The site on the bacterial ribonuclease VapC posed a problem of mixed chemistry. Leucine, isoleucine and tryptophan side chains lay among acids, arginines, hydroxyl groups and exposed backbone, so a 70-residue minibinder had to cover nonpolar surface without stranding the polar groups around it. Nothing was tested at the bench: all structures and all effects on binding are a model's predictions.

Target sequence: MIVYLDASALVKRYISEAGSRETERLIERASAVATSVVSRAEVAAGLARAGRLRVISQNDAASALQVFRSQWPDYLRLQVTETLIARADALAWDQGLRGYDAVHLAAAIVWQETIGESVTLATFDRQLWSAGGRIGLTPWPATLA

Starting binder: MFEFFSKKELNEFMDGLFNSDKIDELHKYIKNKKYDKKEKDFLKRMLRNFKKATDELSEEELQELLKELD

Backbone model:
């Protein structure tokens, strides 16, 4: 199983919340796991917001960010080149996605095209999840409430 | 197919391929490894697919990498 994580899925590793156990099990079973380089900024922003909104304590948010930073070099981090951005441009227009969702979708579909095998798009963002299914990725979780 | 590669091996190949600053590291990595026929066939397919998907490799660069996998 080949798994691409967007930031909404990736952050589940660093905040204990709904979907965290399932996400960890998905990653453990995967033969390959990738994300976009933009996920670094998005995960950091998500942890900061969780601290500000008191979803977790600010100390716990800071600790989670430090863990994420230490693990970041171990991820396969798909780069954002001009060629990838051209794909994201078209996907944002065609699929009605905000910019970061289009970057994730482009990264996942290019990765699928390169490998020549089905990529599981792991996301909890409904718009990205739906677009992935329409263009031939396998969205995960199978049912997004 | 990915049962043939450790996560580290696949990550190193993918990182060299998707990051133009590391293409020389990809050449070194290929030269330092022995691949069986199934592994070679998979990596060659992936290189061709990458060229089609991204236009990030020239035809000359693609042929050099394919030759190194022979």

In the starting design, the binder's first helix laid M14 and F18 across target L76, L78 and W111, while its third helix brought M46, N49 and F50 against target T114. At the edges, binder M1 and F2 met target E117, and binder T54 and E56 reached the area of target T81 and T83. Each candidate was compared with the working design, meaning the best one so far.

## Candidate 1

T54->K gave a poorer predicted binder and was dropped. Binder position 54, in the third helix, kept its backbone hydrogen bond to target T83, and the lysine added packing against target V110. Placing a charge near that nonpolar side chain may have carried a cost, but the contacts showed no clear cause.

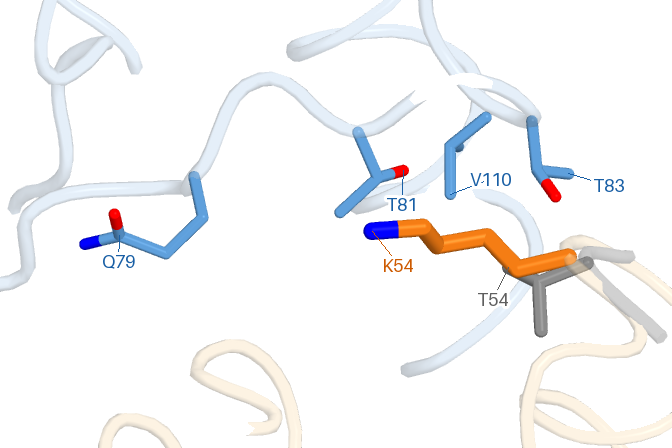
T54->K near target T81, T83 and V110, with the old side chain gray, the new one orange and target residues blue. Here and below, any dashes link polar atoms that lie close in one sampled model; only those that persist from model to model count as bonds in the text.

## Candidate 2

With N49->H/F50->L, the design was far less likely to bind, by the model. Both original third-helix residues had rested on target T114, and binder N49 had also hydrogen-bonded to its backbone. The candidate could not be placed reliably on the target, so there were no new contacts to compare and no way to separate the replacements.

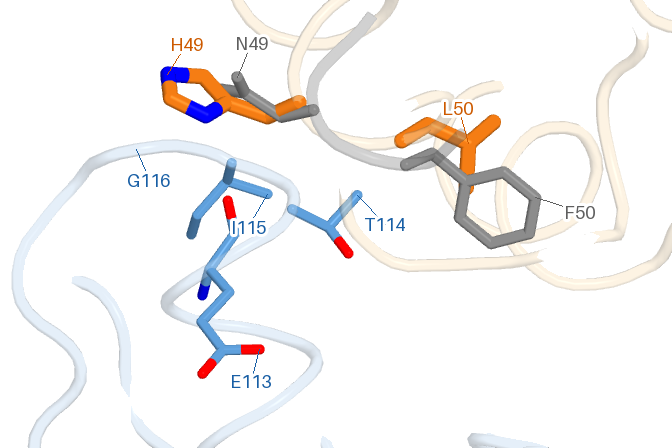
N49->H/F50->L beside target E113, T114 and I115.

## Candidate 3

L17->Q/F42->L/E56->M also produced a much poorer predicted binder. Binder L17 had only grazed target T114, and F42 had grazed target I115 and E117, whereas E56 had hydrogen-bonded to target T81 and T83. Methionine could not reproduce those bonds, and the other replacements might have disturbed the binder's own helix packing. The model found no dependable arrangement of the complex, leaving both ideas unconfirmed.

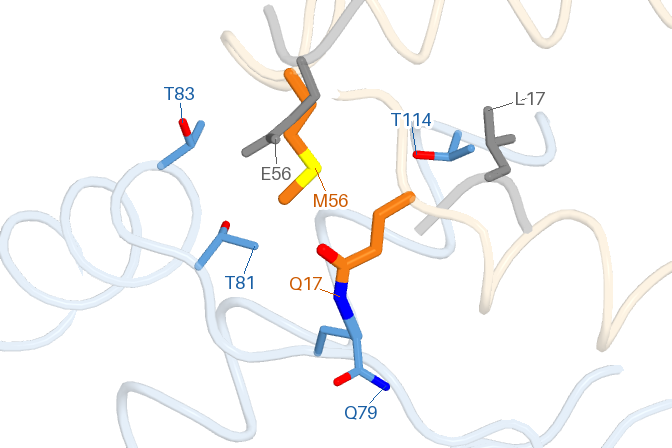
E56->M and L17->Q with target Q79, T81, T83 and T114.

## Candidate 4

F42->W left predicted binding about unchanged. Like the phenylalanine, the tryptophan in the binder's third helix only brushed target I115 and E117. The larger ring found no additional surface to cover, and the starting design stayed in place.

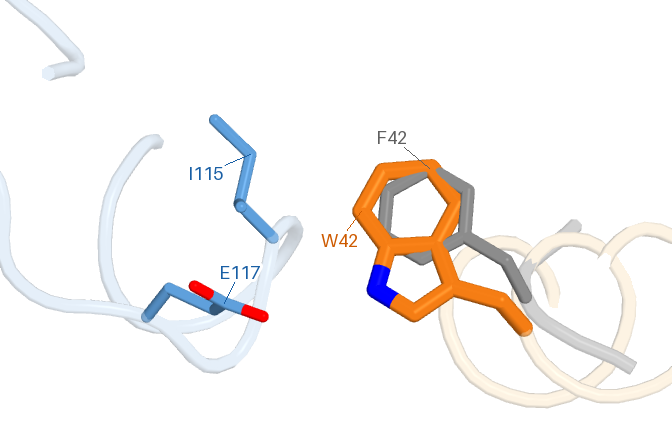
F42->W next to target I115 and E117.

## Candidate 5

The model rated M1->E/M14->Y/N19->D less likely to bind. Binder M1 had packed against target E117, and glutamate now put a like charge beside it. At binder position 14, tyrosine kept contact with target W111 but exchanged L76 and I115 for L78 and T114. Binder F18 lost target L78 and W111 and moved onto Q79, which binder position 19 no longer held. Charge repulsion and crowding by the tyrosine were both plausible causes.

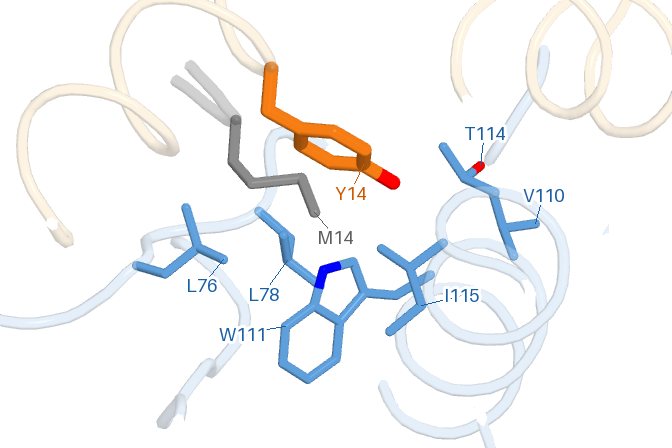
M14->Y among target L76, L78, W111, T114 and I115.

## Candidate 6

F2->I/F18->S/N49->R was neither a better nor a poorer predicted binder, and was not adopted. Binder F2 had covered target I2, S31, I115 and E117; the isoleucine instead made a backbone hydrogen bond to E117. Serine at binder position 18 gave up the packing on target L78, W111 and T114. Arginine at position 49 lay against target E113 and T114 without the old backbone bond. Its positive charge may have suited the acidic neighbor, but the contacts did not explain why so much lost packing cost so little.

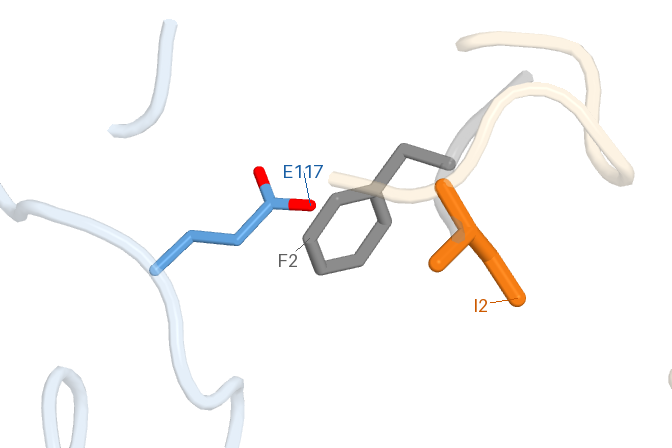
F2->I near target E117, with the old binder laid onto the new pose.

## Candidate 7

K7->Q/N19->G/A53->I made binding less likely, by the model. In the first helix, binder K7 had hydrogen-bonded to the backbone of target A30 and packed against S31; glutamine bonded to the backbone of target V33 instead. Glycine at binder position 19 lost target Q79, while isoleucine at 53 turned a glancing contact into packing on target E113 and T114. That added packing evidently did not offset the other changes, though no replacement was isolated.

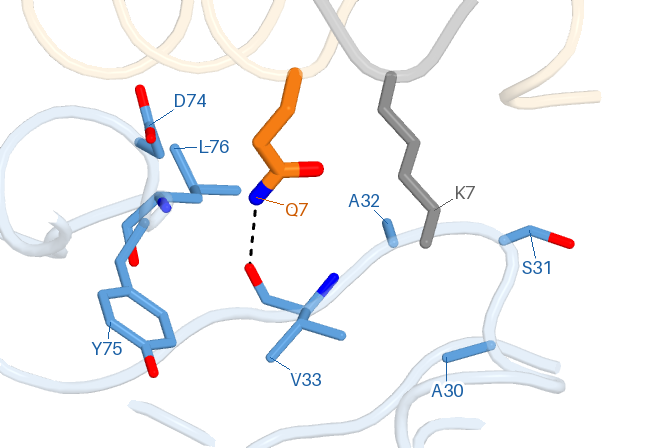
K7->Q with target A30, S31, A32 and V33.

## Candidate 8

A poorer predicted binder came from D15->E/T54->N/E56->Q. The longer acid at binder position 15, previously just within reach of target L76, formed a salt bridge with target R77. However, binder position 54 lost its backbone bond to target T83, and glutamine at 56 lay against target T81 without the glutamate's hydrogen bonds. An exposed salt bridge competes with water and may have been too little compensation.

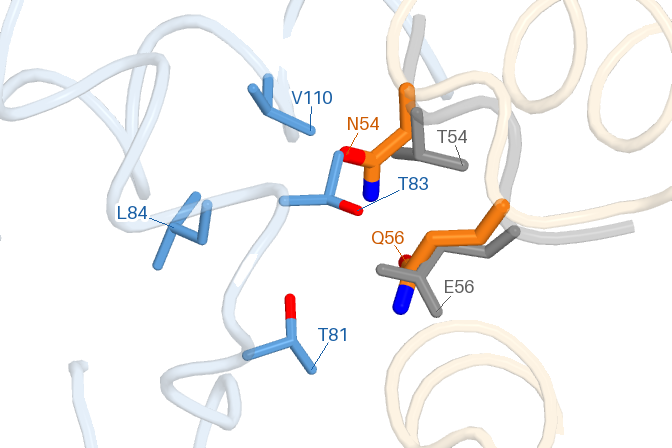
E56->Q and T54->N beside target T81, T83 and V110.

## Candidate 9

M1->S/F2->A/M14->L yielded a better predicted binder and became the working design. The smaller N-terminal residues surrendered their packing: binder S1 only skimmed target E117, while A2 bonded to it through the backbone. Binder L14 retained methionine's partners, target L76, W111 and I115. Leucine favors helices and has less flexibility to lose on binding, which could have helped, as could less bulk at the terminus. The gain belonged to the set as a whole.

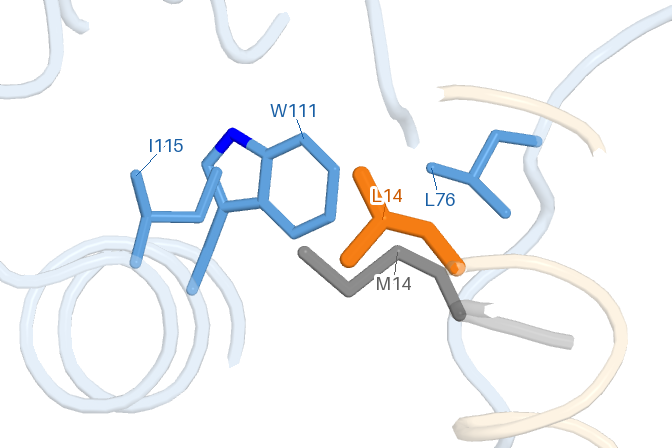
M14->L against target L76, W111 and I115.

## Candidate 10

After D15->I/K22->I/F42->R, the model judged binding far less likely. Isoleucine at binder position 15 still barely reached target L76, and the one at 22 removed a positive charge near target R77. Arginine at 42 lost the light contact with target I115 and E117. Binder A2 also lost its bond to E117, and M46 left target T114. A charge in place of the aromatic ring may have unsettled the third helix, although the new isoleucines could also have contributed.

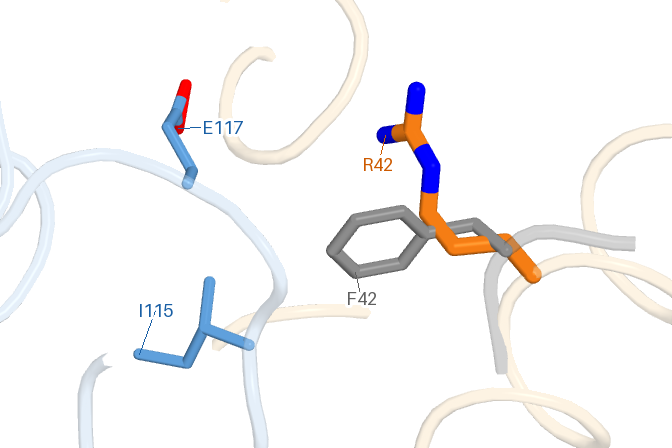
F42->R near target I115 and E117.

## Candidate 11

S20->P/D36->T was more likely to bind, by the model, and both replacements were carried forward. In the loop after the binder's first helix, S20 had made no lasting contact, whereas proline packed against target Q79. Its ring may also have stiffened the loop. Binder position 36 stayed clear of the target before and after, so its share was unknown.

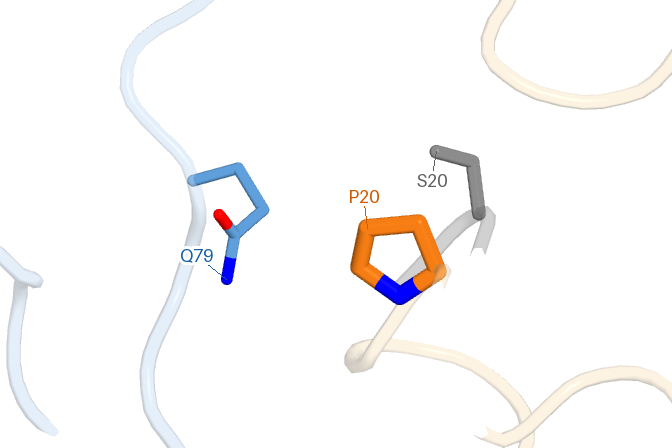
S20->P beside target Q79.

## Candidate 12

L14->M/F50->R resulted in a poorer predicted binder. The restored methionine met the same target residues as leucine, L76, W111 and I115, and arginine lay on target T114 as phenylalanine had. Elsewhere, binder K22 approached the like charge of target R77, and contacts present in the working design disappeared: binder S1 with target E117, and binder L10 and N11 with target S31. The more flexible side chains may have seated the helices differently.

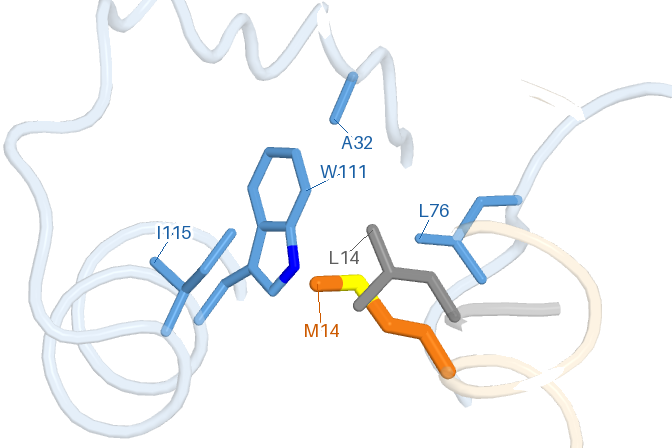
L14->M with target A32, L76, W111 and I115.

## Candidate 13

With A2->R/N11->K, binding was less likely in the model. Despite its complementary charge, arginine at binder position 2 lost the backbone bond to target E117 and found no stable partner. Lysine at 11, in the first helix, traded asparagine's bond to the backbone of target S31 for packing on target D74 and Y75. Binder P20 also left target Q79. Positive charges near acids thus produced no salt bridge here.

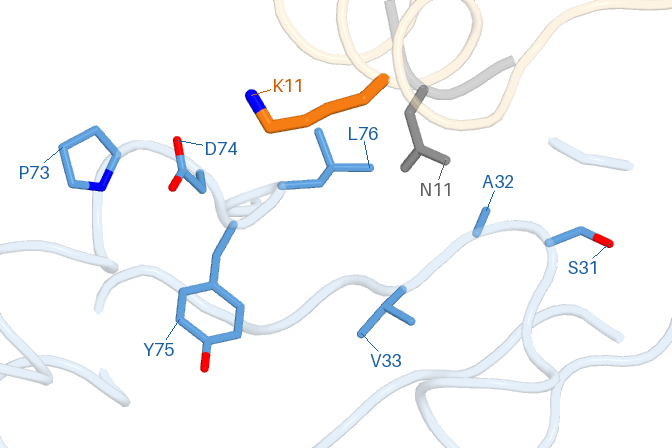
N11->K near target S31, D74, Y75 and L76.

## Candidate 14

N19->D alone made a poorer predicted binder. This binder loop residue only shifted from brushing target R77 to brushing Q79, and the new acid did not pair with the arginine. Binder P20 lost target Q79, binder L10 and N11 lost target S31, and binder K22 neared target R77. The effect was probably indirect, perhaps through the loop's shape.

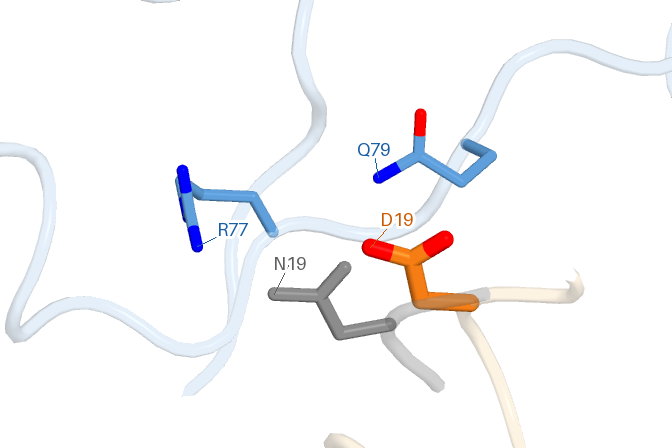
N19->D beside target R77 and Q79.

## Candidate 15

A2->H/E56->Y was much less likely to bind, by the model. Binder H2 packed against target I2 and S31 and hydrogen-bonded to S31 and E117. Binder Y56 kept the packing on target T81 and added a bond to the backbone of Q79. Meanwhile, binder N11 lost its bond to target S31, and binder M46 lost target T114. Bulk at both edges may have displaced the center, but the contacts did not account for so large a decline.

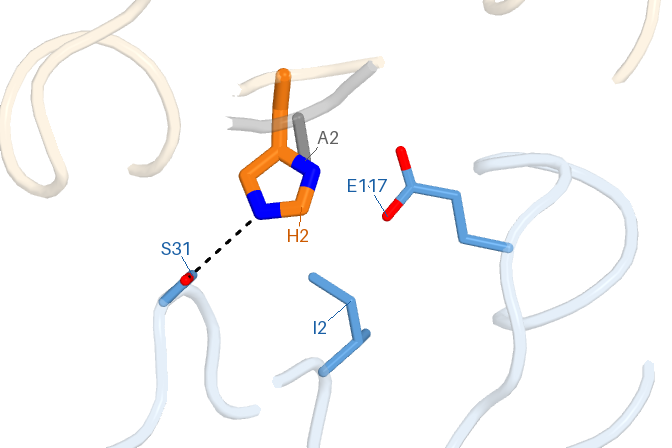
A2->H with target I2, S31 and E117.

## Candidate 16

N11->F gave a far better predicted binder and was adopted. The asparagine's bond to the backbone of target S31 gave way to a ring packed against target D74, Y75 and L76. Binder F42 also settled onto target I115, while binder S1, L10 and F18 lost contacts with target E117, S31 and T114, respectively. Lysine at this position had reached D74 and Y75 but not L76, in a candidate with a second replacement. The ring probably helped by extending the nonpolar face beside binder L14.

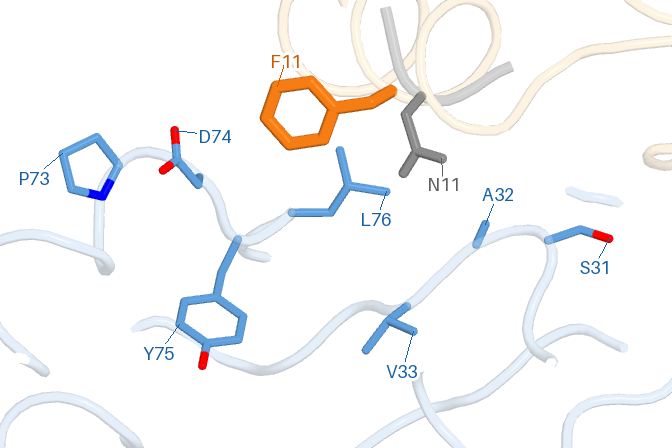
N11->F against target D74, Y75 and L76, with S31 nearby.

## The resulting design

The best design overall was candidate 16, carrying M1->S/F2->A/N11->F/M14->L/S20->P/D36->T. It was a far better predicted binder than the start, and its interface was modelled with confidence.

Final binder: SAEFFSKKELFEFLDGLFNPDKIDELHKYIKNKKYTKKEKDFLKRMLRNFKKATDELSEEELQELLKELD

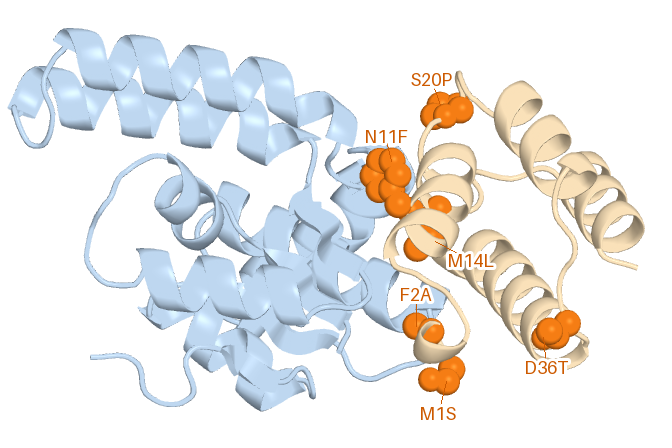
The whole final complex, with the target pale blue, the binder pale orange and side chains that differ from the start as orange spheres.

## What the target wants

The predictions favored a continuous nonpolar face on the binder's first helix: L10 on target A32, an aromatic at 11 on target D74, Y75 and L76, leucine at 14 on L76 and W111, and F18 on L76, L78 and W111. F11 had the clearest support, while F18 could be replaced without net loss in one combination. On the third helix, hydrophobic F42, M46 and F50 covered target T114 and I115, with tryptophan tolerated at 42.

Around that face, the favored design used binder K7 to bond to the backbone of target I27, E28 and A30, and binder N49 to reach the backbone of E113. It had small residues at binder positions 1 and 2 near target E117, proline at 20 against target Q79, and glutamate at 56 beside target T81.

The predictions argued most directly against lysine at binder position 54 and aspartate at 19, each tried alone. Evidence from combinations also discouraged an acid at position 1, tyrosine at 14, leucine or arginine at 42 or 50, and replacing E56. Extra contacts at the rim did not by themselves signal better predicted binding; the largest gain came from extending the nonpolar packing around target L76.